Interviewer: The target is a NADAR domain-containing protein from Dikarya, and the binder is a 74-residue minibinder.

The target sequence is: MPSKRQRQPKTGESPDSPPNGPIYFWKPEQPHGFLGQWYESEFTVSQLNDAGEHVEIKYKNCEHYMMHRKGILFAPDDSTTQEILSAGKPVPSPRTLKSLGRQIPNFDEDIWKKERLKIVVEGNYLKFTQNEDLRAQLLATGDRELVEASPRDRIWGVGFGAKNAEAQRHRWGLNLLGKALMEVRDRIRNEERMGSEEPEDAESPRVKRRKS

The starting binder is: DFLDSLGLTEDVMDAMYEIMNMFDYENEELRELLDLAYDGEPDEDQKEEVMKIFKKYLKENPEAYEEFKRLLEQ

The predicted pose of the binder on its target:
């Protein structure tokens, strides 16, 4: 059997053929793990406090961002929402964040269903525009379908691991994370095209790319 | 037997989720039990109950049982 470096044809990619099929990702330590919500990827957001002042909030990964935004959406003044930020040591424990997310009071599933994709899109946009090596890796995925191959998650993922996901395509969950990532990839690509087409006239209204 | 040798590890729970998605995705009761076991800190009685329920399902569903074995032999 070839070594791990030769990458036996198993999930997604082969060293001997062009990679044009879906990219399956799940855990941070697995292939393509940089696409996951738990991948360590610091970014910041400017937010207004109660005094109307802009403050910078640092997030350790996209899951941290999503849980905090869920807390803001349902219970902005609750101690659980504040604790989500203070639980943000360099790498927040997945167990701690999941526990805090379940404790958010006043949760309404219908409201969450309407807001969750937008929140995840914005978190990933911040992650990939504020981390240049990750941005390059995301753009290197080209136009390939991005698929969260998690057997445990049929909302954000497809409900199957990488070995079964393609054969079970007719039974996939929503893959909302994959959809969010593809939207972010398209957005970033379009912004780079506009930036690389700098106007010949300095007075052109076409604006250079801006960080959010 | 094979099932009696298993503990409720993350790999076993991942395989359980995948089996339910393939063969009985509408089984909300078992999914809730797995969610509690995965996200919580189940005591030994809770772990035993999850394993008991899932073993019964597998014995009643041979195709699911063969796939479960295949997933764990990866």

What is the site like?

Designer: Target loops supply Trp26, Lys27 and several residues between Pro151 and Lys163, while target helices add Arg95, Lys98, Asn164, Gln168 and Arg171. The binder meets them mainly through its first helix, with help from its second and fourth. Every structure and binding effect here is computed, not measured. Each mutant is compared with the template, meaning the best design so far.

Interviewer: What does N21D do in the binder's first helix?

Designer: It is inferior by the score. Binder Asn21 hydrogen-bonds to the backbone of target Pro151 and Gly159 and rests against Arg154 and Phe160. Aspartate cannot donate such bonds, which may explain why the binder shifts. Asp21 bonds to the backbone of target Gly161 instead, while binder Glu18 loses that bond and moves to target Trp26 and Lys27.

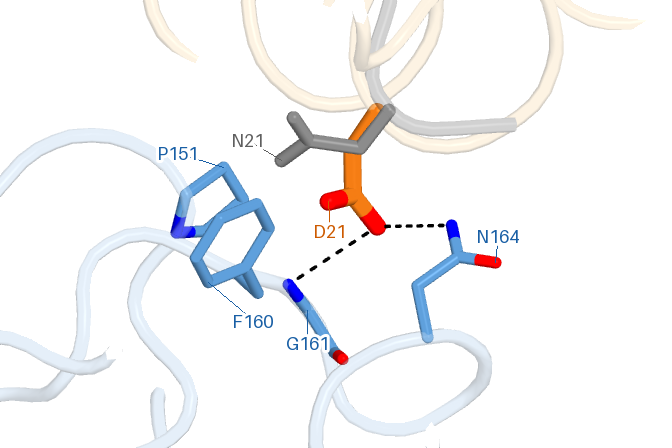
N21D near target Pro151, Phe160, Gly161 and Asn164, with the old binder laid onto the new pose, the old side chain gray, the new one orange and target residues blue. Only one of the repeated predictions is pictured each time, with dashes for its possible hydrogen bonds; the text counts only contacts that most of the models share.

Interviewer: And N21K together with E41V?

Designer: That mutant is far inferior by the score, and it cannot be placed reliably on the target. Lysine may be too long for the backbone bonds of Asn21, and it brings positive charge near target Arg154. Binder Glu41, in a loop, only grazes target Arg95, but the two edits' effects cannot be separated.

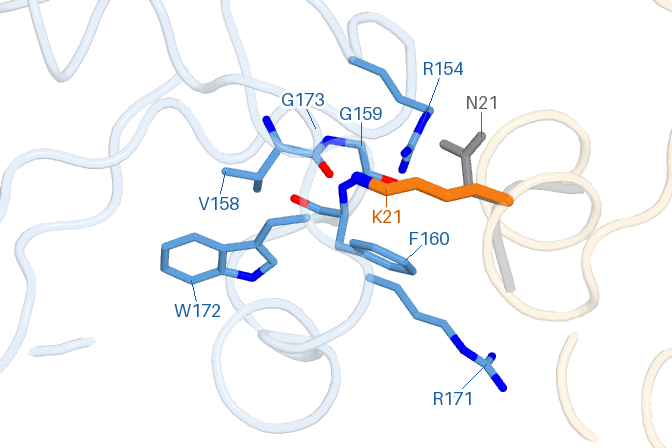
N21K laid onto the earlier pose, near target Arg154, Gly159, Phe160 and Arg171.

Interviewer: What about D14K, earlier in the first helix?

Designer: By the score it is far inferior, with no dependable binding position. Binder Asp14 lies against target Trp26 and forms salt bridges with Lys27 and Arg152. Reversing its charge probably turns that attraction into repulsion.

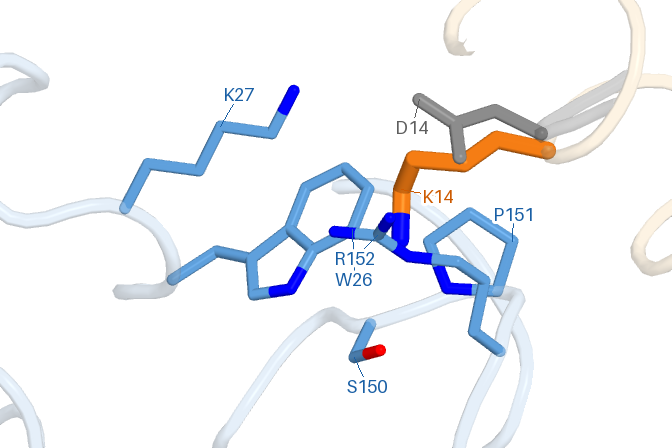
D14K laid onto the earlier pose, near target Trp26, Lys27 and Arg152.

Interviewer: How does D39N fare in the second helix?

Designer: It is superior by the score and becomes the template. Binder Asp39 forms a salt bridge with target Arg102, whereas Asn39 only brushes Arg95 and Lys98. Elsewhere, binder Met22 gains contact with target Asn164 and binder Asp24 pairs with target Arg171, while binder Tyr25 leaves target Arg154. The local contacts do not explain the gain, though these distant adjustments might.

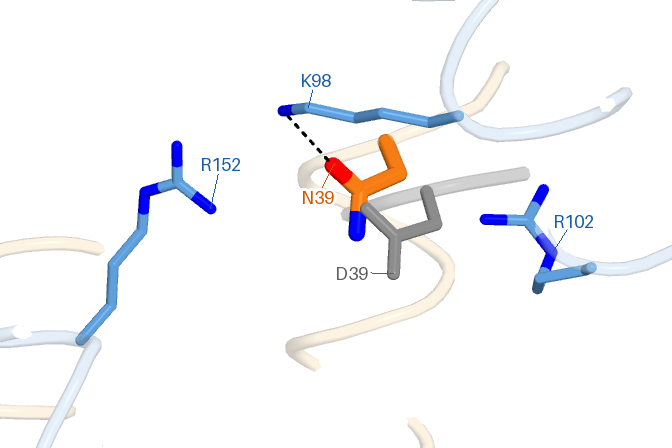
D39N with target Lys98, Arg102 and Arg152.

Interviewer: What happens with D14E plus L71I?

Designer: The pair is superior by the score, and both edits carry forward. Binder Glu14, like the template's aspartate, touches target Trp26 and pairs with Lys27. Binder position 71, in the fourth helix, skims target Asn164 either way. Binder Tyr17 and Asn39 gain hydrogen bonds to target Arg152, binder Met22 trades target Asn164 for Gln168, and binder Asp24 loses its salt bridge. Glutamate's extra reach may let the helix settle differently, but neither edit can take the credit alone.

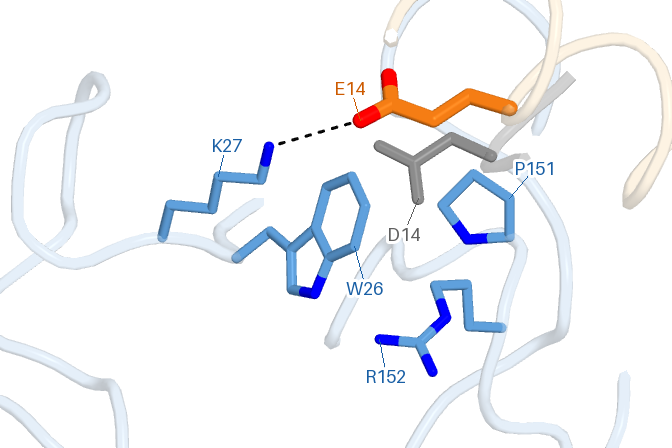
D14E with target Trp26, Lys27, Pro151 and Arg152.

Interviewer: And lengthening the amide at binder position 39, with N39Q?

Designer: The score is about level, so Asn39 stays. Its hydrogen bond to target Arg152 gives way to glancing contact with Arg95 and Arg152, and binder Tyr17 also loses its bond to Arg152. Those bonds seem to count for little here.

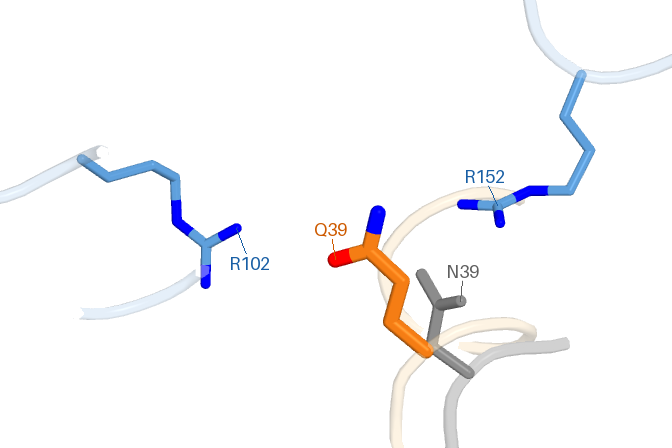
N39Q with target Arg102 and Arg152.

Interviewer: What does E18P do in the first helix?

Designer: It is far inferior by the score, and its placement is uncertain. Binder Glu18 fits against target Pro151, Phe160 and Asn164, hydrogen-bonding to Asn164 and the Gly161 backbone. Proline's side chain cannot make those bonds, and it probably distorts the helix too.

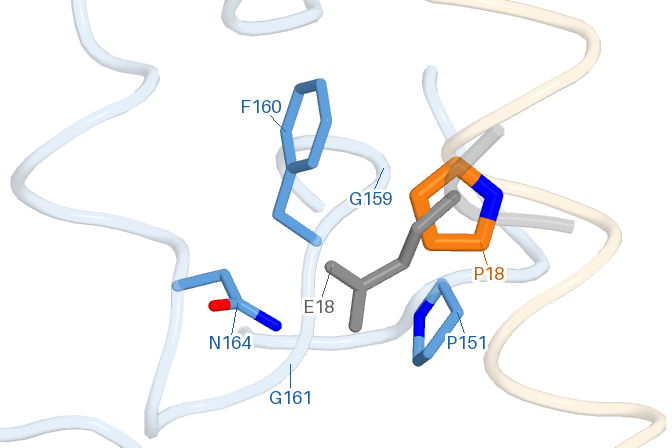
E18P laid onto the earlier pose, near target Pro151, Phe160, Gly161 and Asn164.

Interviewer: How about E18R with Y38F?

Designer: This mutant is also far inferior by the score, with no trustworthy pose. Arginine is a donor where glutamate accepts a hydrogen bond from target Gly161, a plausible mismatch. Binder Tyr38, in the second helix, leans on target Arg152, and phenylalanine keeps its ring but drops the hydroxyl. Each edit's share of the loss is unknown.

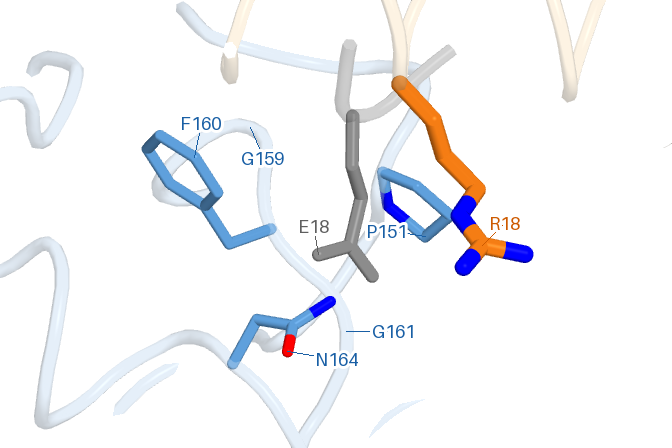
E18R with target Pro151, Phe160, Gly161 and Asn164.

Interviewer: And N21Q?

Designer: It comes out far inferior by the score, and no convincing complex emerges. Glutamine keeps the amide of binder Asn21 but adds a carbon. That suggests the backbone of target Pro151 and Gly159 needs the amide at a particular distance from the helix.

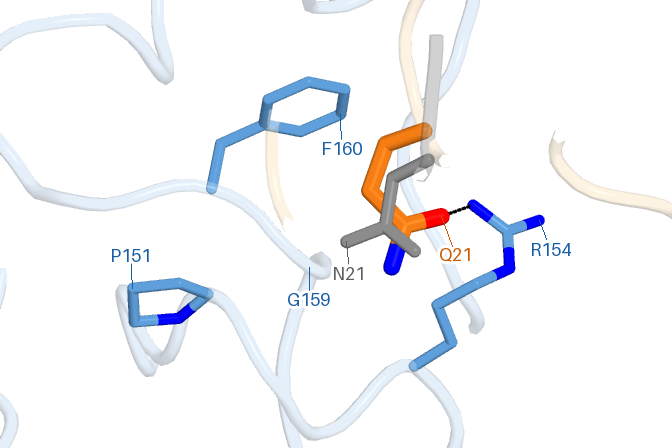
N21Q with target Pro151, Arg154, Gly159 and Phe160.

Interviewer: What about N39D, which restores the starting residue?

Designer: It is superior by the score and gives the new template. Binder Asn39 hydrogen-bonds to target Arg152, while Asp39 forms salt bridges with target Lys98 and Arg152 and bonds through its own backbone to Arg95. Binder Asn21 also settles against target Gly159. In the starting design this aspartate pairs with target Arg102 instead, so its value appears to depend on the rest of the binder, which now includes Glu14 and Ile71.

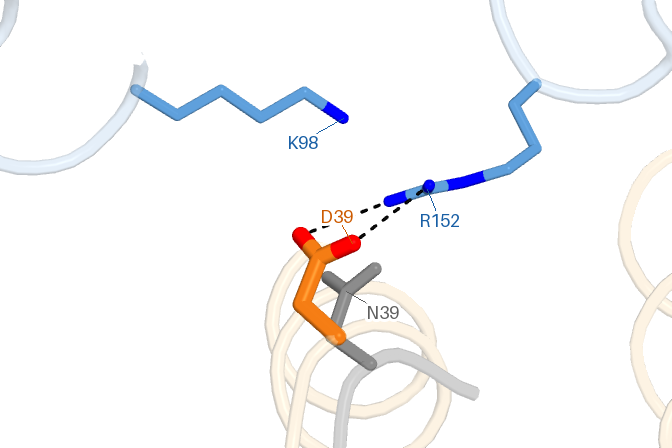
N39D with target Lys98 and Arg152.

Interviewer: What does D45K do in the third helix?

Designer: It roughly ties with the template and is not kept. Neither residue has a lasting contact with the target, which probably explains why the charge reversal is tolerated, although binder Asn21 fits less closely against target Gly159.

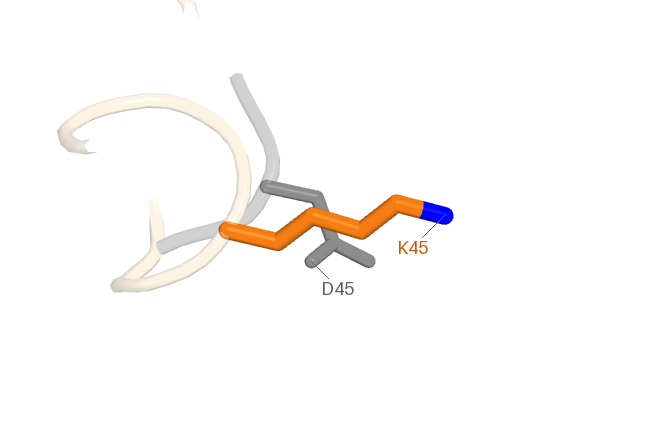
D45K, with no target residue close enough to be drawn.

Interviewer: And E14F?

Designer: By the score, that is inferior. Binder Phe14 keeps the contact with target Trp26 and adds Pro151, but forfeits the salt bridge to Lys27. Target Arg171 also gains a salt bridge with binder Asp24 and loses its packing against binder Met22. Added nonpolar contact apparently does not replace the charge pair at position 14.

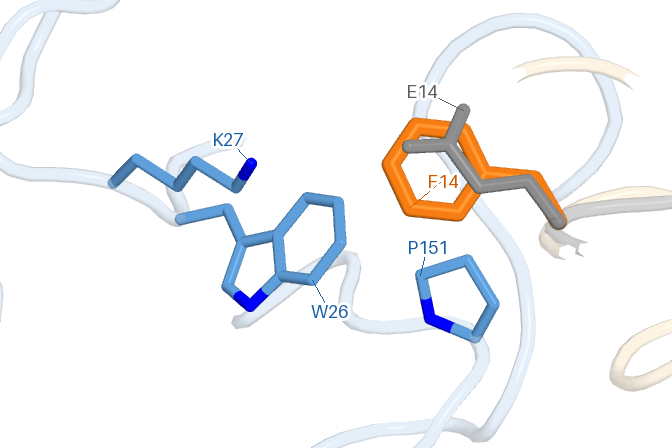
E14F near target Trp26, Lys27 and Pro151, with the old binder laid onto the new pose.

Interviewer: How does E67D fare in the fourth helix?

Designer: The score is about the same, so the template stands. Binder Glu67 only grazes target Gln168, and the shorter aspartate has no stable partner. Binder Asp24 gains a salt bridge to target Arg171, and binder Arg31 a bond to the backbone of target Arg152. Contacts lost by binder Asn21, Met22 and Arg70 may offset those gains.

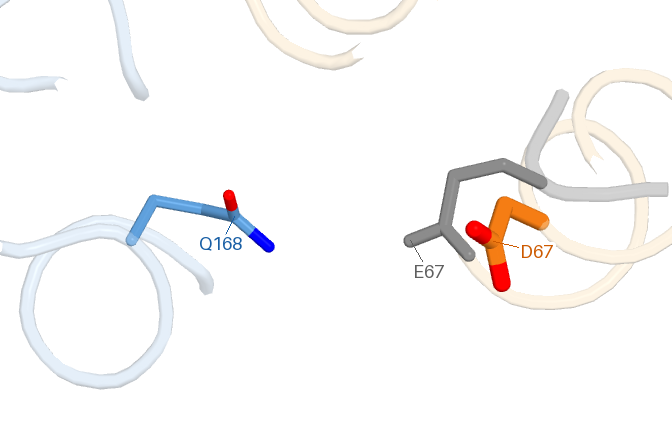
E67D with target Gln168.

Interviewer: What about N21E with Q74T?

Designer: Together they are far inferior by the score, leaving the pose unresolved. Glutamate is longer than binder Asn21 and lacks its donor group, so it probably suits the target backbone poorly. Gln74, at the binder's end, touches target Lys163 and hydrogen-bonds to Asn164, so replacing it may contribute.

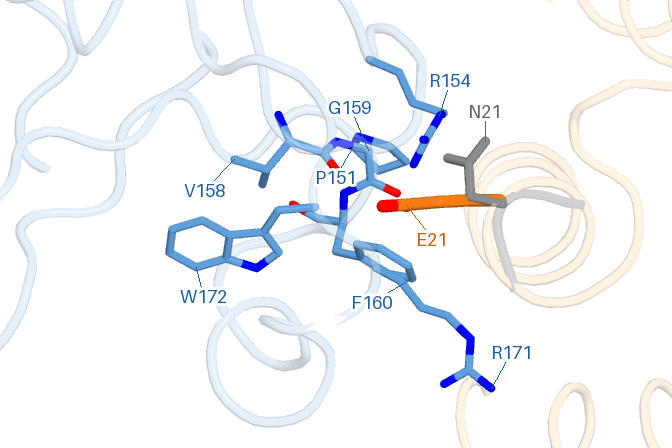
N21E laid onto the earlier pose, near target Pro151, Arg154, Gly159 and Phe160.

Interviewer: And E18D?

Designer: The mutant is far inferior by the score. Binder Asp18 keeps the hydrogen bonds to target Gly161 and Asn164 and the contact with Phe160, but no longer nestles against Pro151 or Asn164. Binder Asn21 loses its packing against target Arg154 and Gly159, and binder Met22 its backbone bond to target Arg171, although binder Ile71 gains contact with target Asn164. Making the same bonds with a shorter side chain may pull the neighbours out of place.

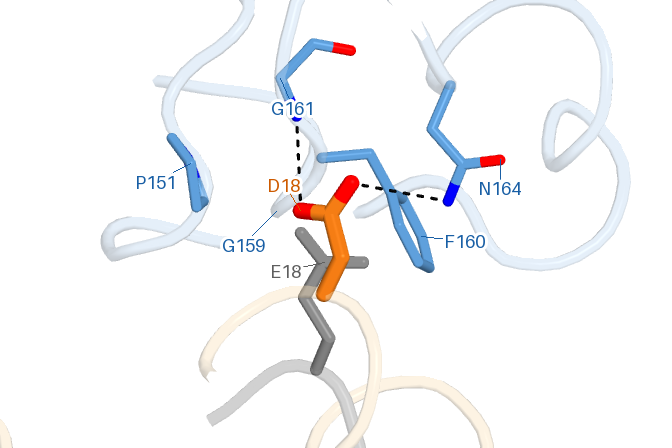
E18D with target Pro151, Phe160, Gly161 and Asn164.

Interviewer: What does Y38A do?

Designer: It is about even with the template by the score, so Tyr38 stays. Alanine loses the hydrogen bond to target Lys27 but still touches Arg152. Target Arg171 again trades packing against binder Met22 for a salt bridge with binder Asp24. The ring and hydroxyl seem dispensable, which hints that E18R is the costlier edit in the earlier pair.

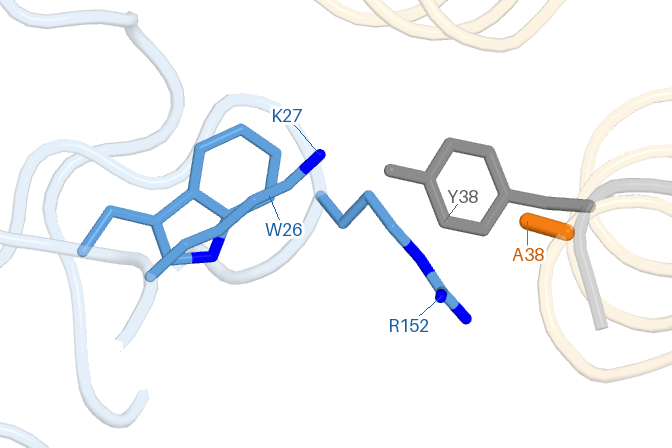
Y38A with target Trp26, Lys27 and Arg152.

Interviewer: And N21Y?

Designer: It is inferior by the score and is not kept. Binder Tyr21 lies against target Pro151, Arg152, Arg154 and Gly159 and hydrogen-bonds to the backbone of Arg152 and Asp153. It gives up asparagine's bonds to target Pro151 and Gly159 and its contact with Phe160. The new contacts seem to compensate only in part.

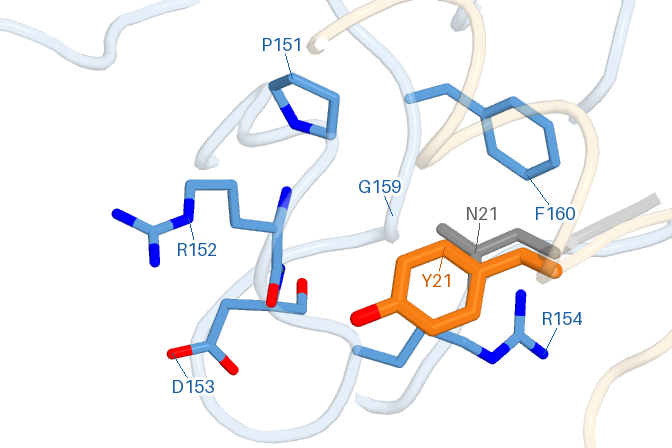
N21Y with target Pro151, Arg152, Asp153, Arg154 and Gly159.

Interviewer: Which design ranks highest overall?

Designer: The template left by N39D, which is far superior to the start by the score and has a confidently predicted interface. The edits at position 39 cancel, so it differs from the start only by D14E and L71I.

Its sequence is: DFLDSLGLTEDVMEAMYEIMNMFDYENEELRELLDLAYDGEPDEDQKEEVMKIFKKYLKENPEAYEEFKRILEQ

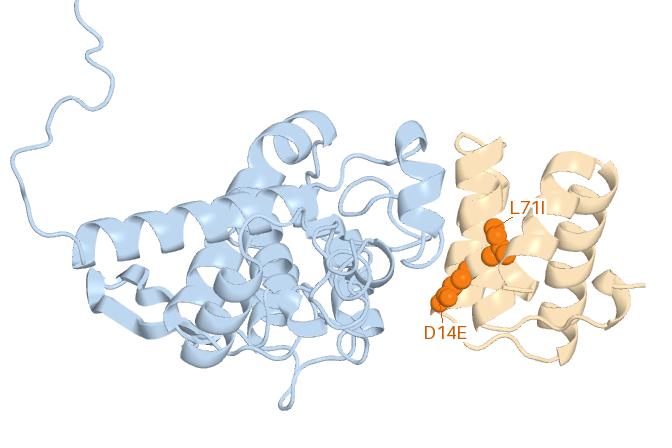
The whole final complex, with the target pale blue, the binder pale orange and the side chains changed by D14E and L71I as orange spheres.

Interviewer: What does this target want from a binder?

Designer: The predictions favor a first helix that fits the target's Pro151 to Asn164 stretch precisely, with glutamate at binder position 18 and asparagine at 21 bonding to its backbone. Binder Tyr17 and Met22 pack alongside, though no edit tests them. They also favor acids facing the target's basic residues: one at binder position 14 for target Lys27, best as glutamate accompanied by Ile71, and, in that setting, aspartate at 39 for target Lys98 and Arg152.

Binder positions 38, 45 and 67 tolerate the single edits tried. The predictions disfavor lysine or phenylalanine at 14 and every replacement tried at 18 and 21, even those that keep the functional group and change the length by one carbon.